Designing a minibinder against the copper-sensing repressor CsoR

Target, the copper-sensing transcriptional repressor CsoR from the Parcubacteria group: MGVYFNLGTLLRFSITIHKLIFFIFYMRQDIKQKITSRLKVIEGQVCGLQKMVDQEKYCVDIITQISAVEKSLSSVGNLMLENHLVTHVIHQIKHEKGDQAVTEILKIYKLAQRK

Starting binder, 77 residues: SILLRIARIALRIAEFLLRMLQRWLAEEEAEAAEGSELSAEDAASDRRNIAMAREIIEDFEEIIPEMEEQEAEAANN

The site was largely helical. The binder's first helix lay against target F13, F23, I24, M27, V89 and I105. Its second helix ran from target S37 and R38, past K34, D30, F23 and K19, to T16, F13 and F5. All structures and binding effects here are computational predictions and would need testing in the laboratory. Each step applied a set of swaps to the working design, the best binder so far, and was compared with it.

The first step, R12I, D42K, A53I and E66F, left predicted binding about the same. Binder D42 and E66 had formed salt bridges with target R38 and R12, and their replacements only grazed the target. Binder I53 lay on target F23 as the alanine had. New packing elsewhere may have offset the lost charge pairs. The starting binder remained the working design.

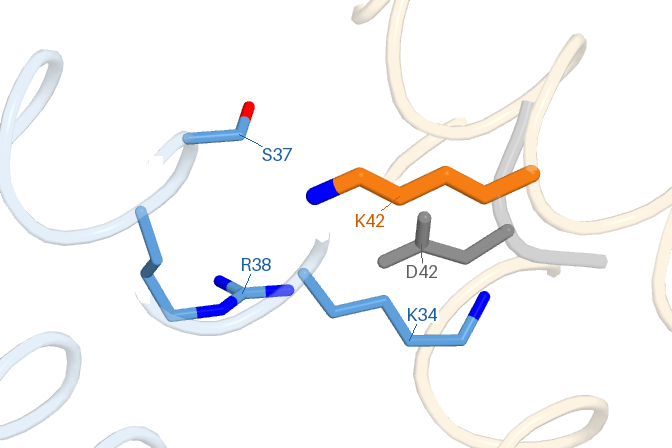
Binder swap D42K beside target K34, S37 and R38, with the old side chain in gray, the new one in orange and target residues in blue. The close-ups each come from a single predicted structure, whose polar contacts are dashed; only those that persist from model to model count as bonds in the text.

With I9V, R12F, E34R and D59P, predicted binding was again little changed. Binder V9 settled against target A101, V102 and I105, and F12 reached target I93 and K97. Proline at 59 could not keep the salt bridge to target K19, so nonpolar gains and polar losses may have balanced. The swaps were dropped.

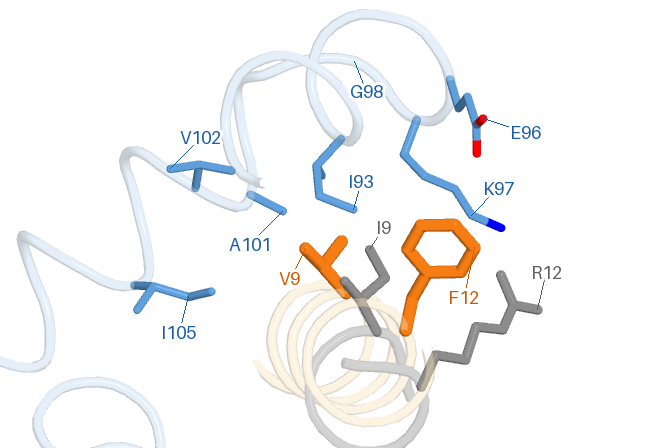
Binder swaps I9V and R12F with target I93, E96, K97, G98, A101, V102 and I105.

Two charge reversals in the first helix, R23E and E27R, gave a comparable predicted binder. Neither original residue had held a steady contact. Binder E23 now hydrogen-bonded to target Y109, and R27 paired with target E82. These plausible contacts brought no clear gain, and the working design stood.

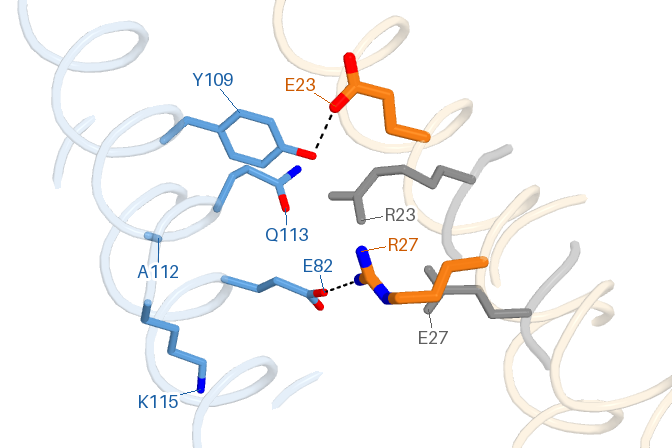
Binder swaps R23E and E27R near target E82, Y109, A112, Q113 and K115.

Next came L3E, L38A, I63L and E71R, with no real shift in predicted binding. Binder E3 still lay on target F5 and F13 and added a hydrogen bond to the backbone of target G2, while R71 reached target Y4. In exchange, binder position 38 lost target S37 and position 63 lost target T16. None was kept.

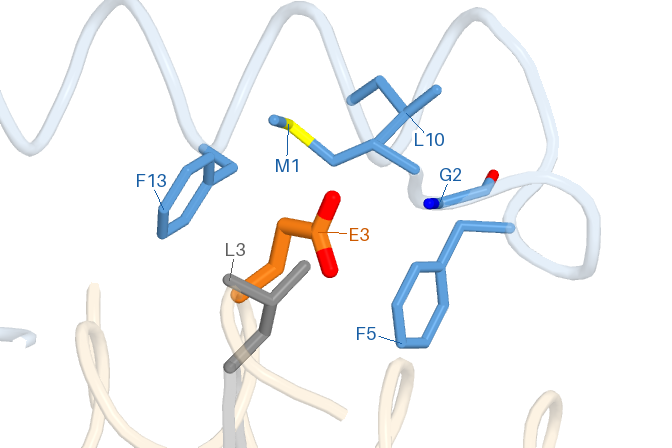
Binder swap L3E among target M1, G2, F5, L10 and F13.

The design with S1A, E27M, F60E and Q70M was predicted to bind more weakly and was discarded. Binder F60 had covered target T16 and I17, whereas glutamate reached only T16 and put a charge by a nonpolar patch. Binder M70 packed on target N6, T9 and L10 but gave up the glutamine's hydrogen bonds, and A1 lost target F5. Any of these could have contributed.

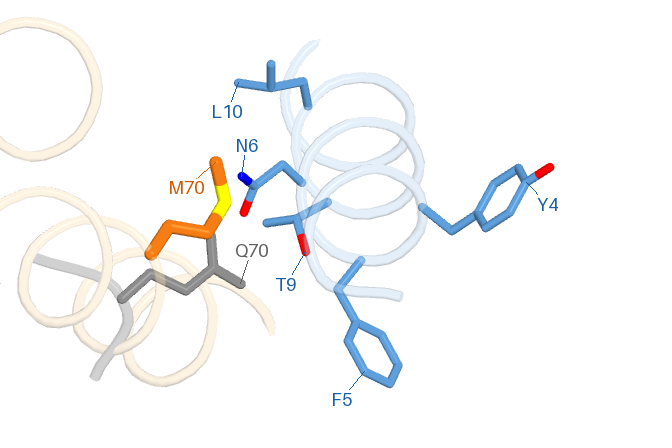
Binder swap Q70M with target Y4, F5, N6, T9 and L10.

D46V and D59E together made little difference to predicted binding. Binder D46 had sat near the like-charged target D30 while pairing with target K34, so valine removed a repulsion and an attraction at once. The longer binder E59 kept the bridge to target K19 and hydrogen-bonded to target T16. The pair was not adopted.

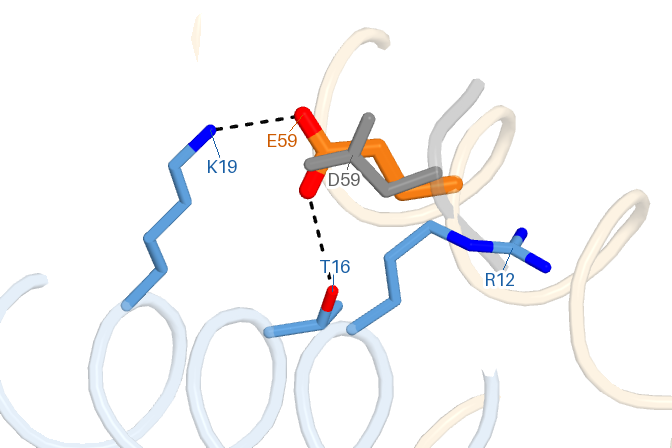
Binder swap D59E beside target R12, T16 and K19.

M20I, L21I, R23P and L38V yielded a similar predicted binder, which was also set aside. Binder I20 found target Y109, I21 stayed on target M27, and V38 shifted from target S37 to R38. The three conservative swaps preserved nonpolar character, which may explain the even result. Binder P23, like the arginine, made no lasting contact.

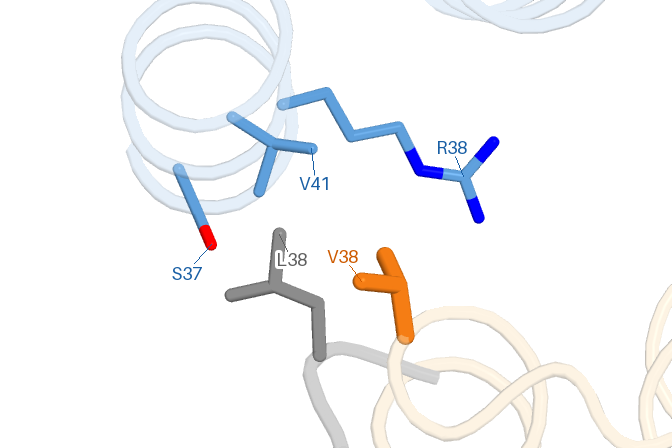
Binder swap L38V with target S37, R38 and V41.

After L3I, I9M, I13L and F16Y, predicted binding held level. Binder I3 kept target F5 and F13, L13 added target I24 to its contacts, and M9 moved from target G98 to E96. Binder Y16 lost the phenylalanine's contact with target I105. The modest repacking was not carried forward.

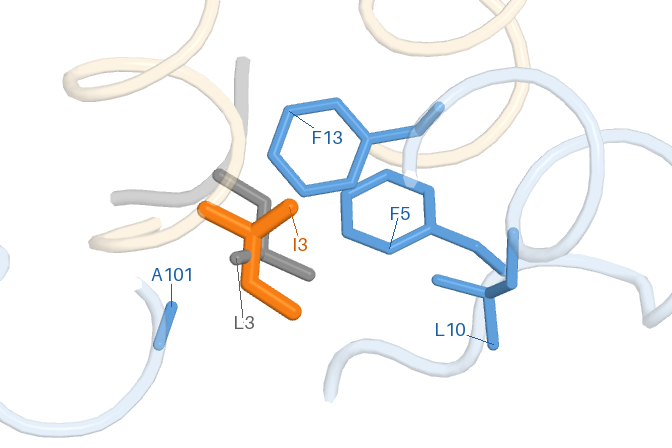
Binder swap L3I near target F5, L10, F13 and A101.

S1A, L17N, L21K and F60Y made a poorer predicted binder. Binder L17 had rested on target F23, I24 and M27, and the polar asparagine lost I24. Binder K21 bridged to target D30 and E82 but came close to the positive target K34. Binder Y60 hydrogen-bonded to the backbone of target T16 and lost I17. The new polar bonds probably failed to repay the lost nonpolar packing, and the working design was unchanged.

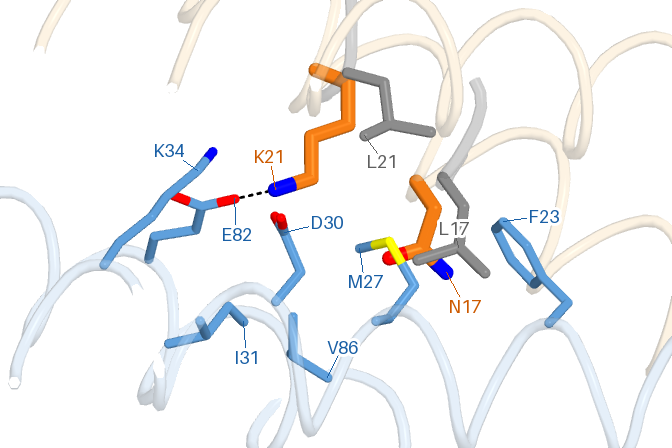
Binder swaps L17N and L21K with target F23, M27, D30, I31, K34, E82 and V86.

With W24A and D42F, the binder was predicted to bind more tightly. Binder W24 had lain against target M27, I31 and E82, hydrogen-bonding to E82, and alanine gave up almost all of this. Binder F42 traded a salt bridge for packing along target K34, S37 and R38; lysine and arginine have long hydrocarbon stems on which a ring can rest. Hydrogen bonds also appeared from binder E27 to target N78 and from binder S39 to target R38. Removing the bulky tryptophan may have let the helices settle, but neither swap was tested alone. This became the working design.

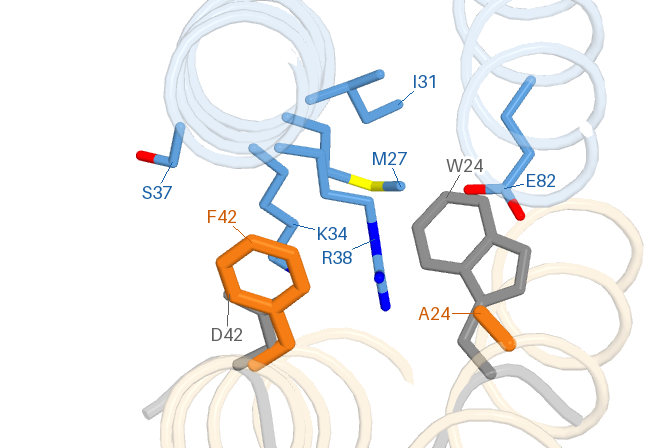
Binder swaps D42F and W24A with target M27, I31, K34, S37, R38 and E82.

F16W, R23E, L38T and E66M produced a design predicted to bind more weakly, so they were dropped. Binder F16 had by now lain on target L85 and Y109, and the larger tryptophan kept only L85. Binder T38 loosened from target S37 and R38, M66 lost the polar bonds to target T9 and R12, and E23 found no partner. The cost may have been spread across these losses.

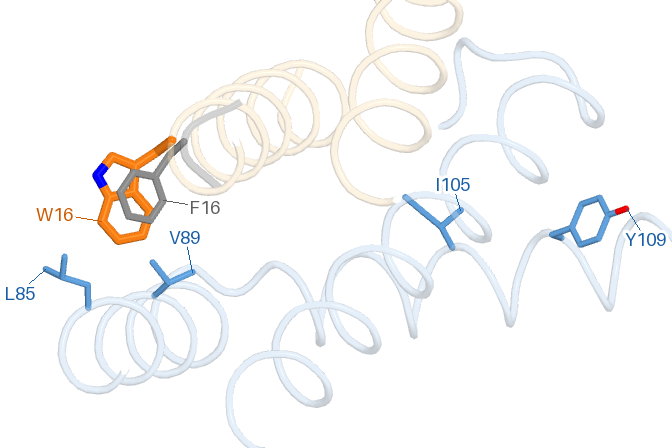
Binder swap F16W near target L85, V89, I105 and Y109.

The set R12K, M20H, L38I and E55Q gave a poorer predicted binder and was not kept. Binder H20 hydrogen-bonded to target E82 but lost the methionine's contact with target V86, and neutral Q55 lost the salt bridge to target K19. Contacts at binder positions 12 and 38 were unchanged, making the other two swaps the likelier causes.

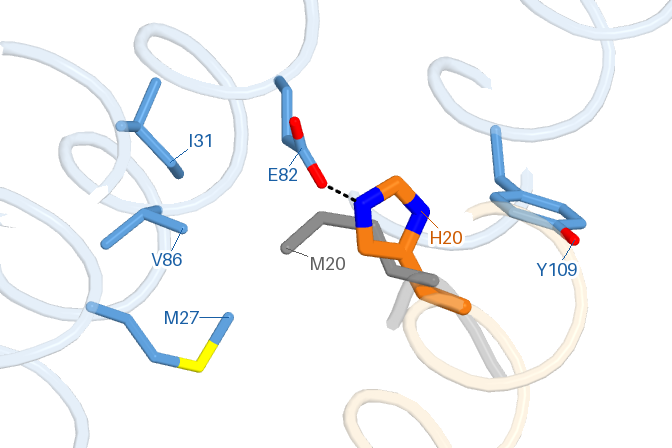
Binder swap M20H with target M27, I31, E82, V86 and Y109.

I9Q, E66W, Q70N and A74M left predicted binding roughly where it was. Binder Q9 still touched target D99, and W66 replaced polar bonds with packing on target T9. The shorter binder N70 lost its hold on target F5, N6 and T9, and M74 lost target Y4. The contacts do not explain why this cost so little. The working design stayed.

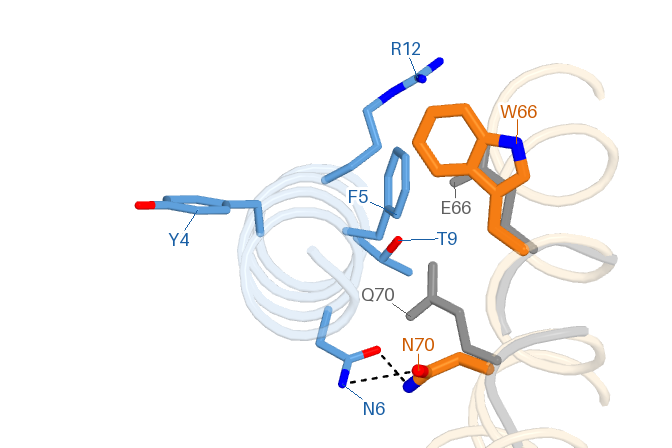
Binder swaps Q70N and E66W beside target Y4, F5, N6, T9 and R12.

With L38K and F60H, the design was predicted to bind more weakly and was passed over. Binder K38 only brushed target S37 and brought positive charge to a spot by target R38. Binder H60 kept target T16 but lost I17, as glutamate and tyrosine had. That recurring loss suggests a preference for a fully nonpolar ring, although position 60 never changed alone.

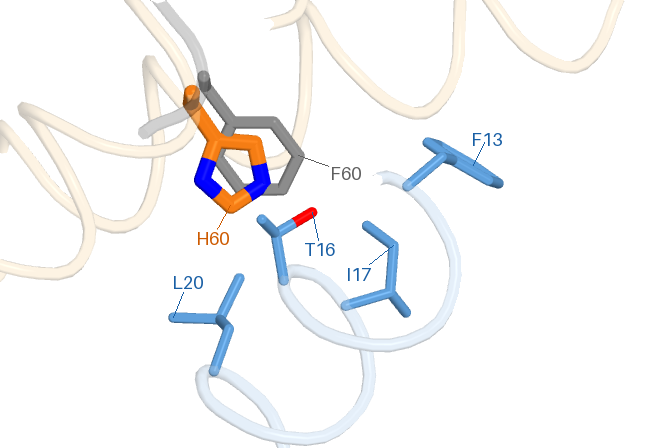
Binder swap F60H with target F13, T16, I17 and L20.

I9K, R23E, E27R and E62R gave a better predicted binder, which became the working design. Binder E23 hydrogen-bonded to target Q113, and R27 lay along target N78 while pairing with E82. Binder K9 only skimmed target E96, K97 and G98, and R62 had no stable contact, though it replaced an acid near target R12. R23E and E27R had made no difference earlier, when binder W24 also engaged target E82. The gain might therefore reflect the room left by W24A, or the swaps at 9 and 62.

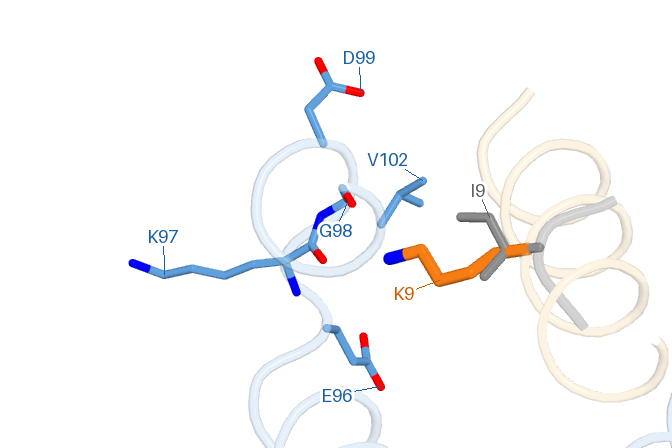
Binder swap I9K near target E96, K97, G98, D99 and V102.

E31K and Q70H had little effect on predicted binding and were not retained. Binder K31 kept a hydrogen bond to target S75 but lost the bridge to target R38, which binder E28 took up, perhaps compensating. Binder H70 stayed on target F5 without the glutamine's hydrogen bonds.

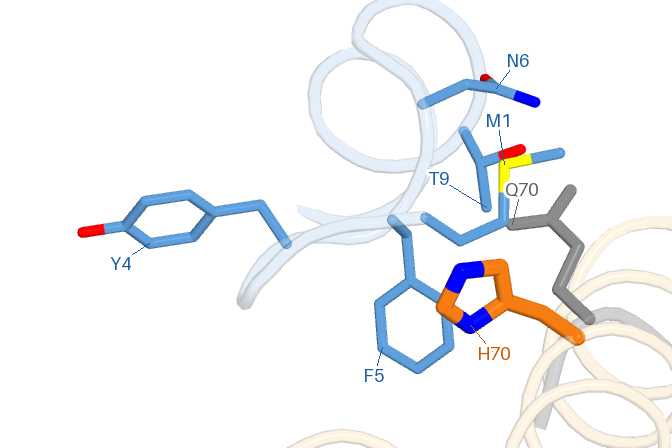
Binder swap Q70H with target M1, Y4, F5, N6 and T9.

K9R and F42H resulted in an equivalent predicted binder, and the working design stood. Binder R9 remained marginal, grazing target D99. Binder H42 lay on target K34 as the phenylalanine had, suggesting that either flat ring could serve there.

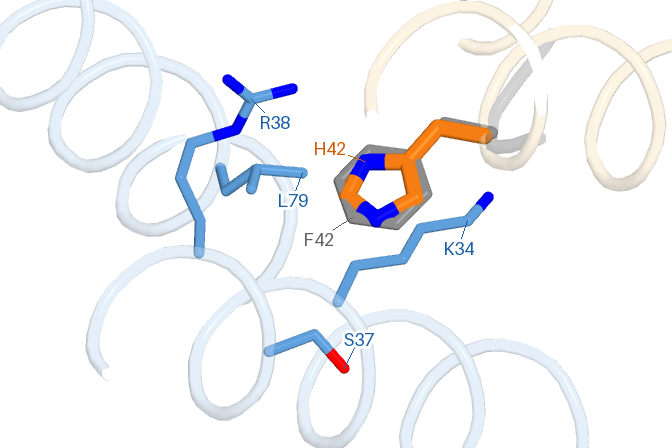
Binder swap F42H beside target K34, S37, R38 and L79.

The best design overall carried I9K, R23E, W24A, E27R, D42F and E62R. It was predicted to bind far more tightly than the starting binder, and its interface was modelled with confidence.

Final binder: SILLRIARKALRIAEFLLRMLQEALAREEAEAAEGSELSAEFAASDRRNIAMAREIIEDFERIIPEMEEQEAEAANN

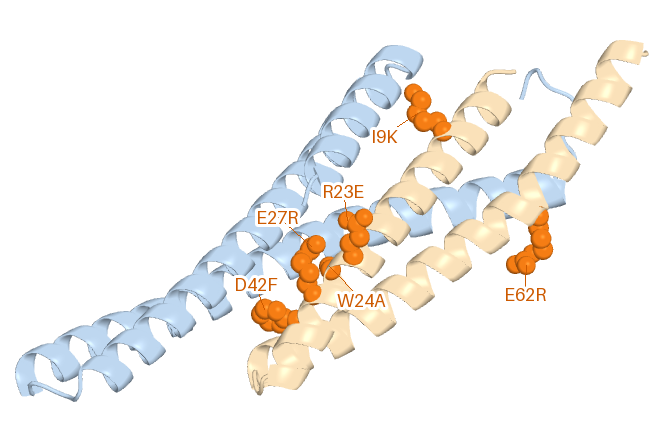
The whole final complex, with the target in pale blue, the binder in pale orange and side chains that differ from the start as orange spheres.

For this target, the predictions favor a nonpolar core on both binder helices. Binder F16 and M20 covered the patch around target L85 and V86, L17 and L21 met target M27, and I56 and F60 lay along target T16 to F23. Binder L3, I6, I63 and M67 surrounded target F13. The favored designs also had a small residue at binder 24 and a ring at 42 against target K34. Around the core, they paired binder R27 with target E82, binder E31 with target R38, and binder E55 and D59 with target K19, although some such bridges could be lost without a clear penalty. Binder positions 9, 66 and 70 accepted varied side chains. The predictions argue against polar or charged replacements at binder 17, 20, 21, 38 and 60, with the caution that each came alongside other swaps.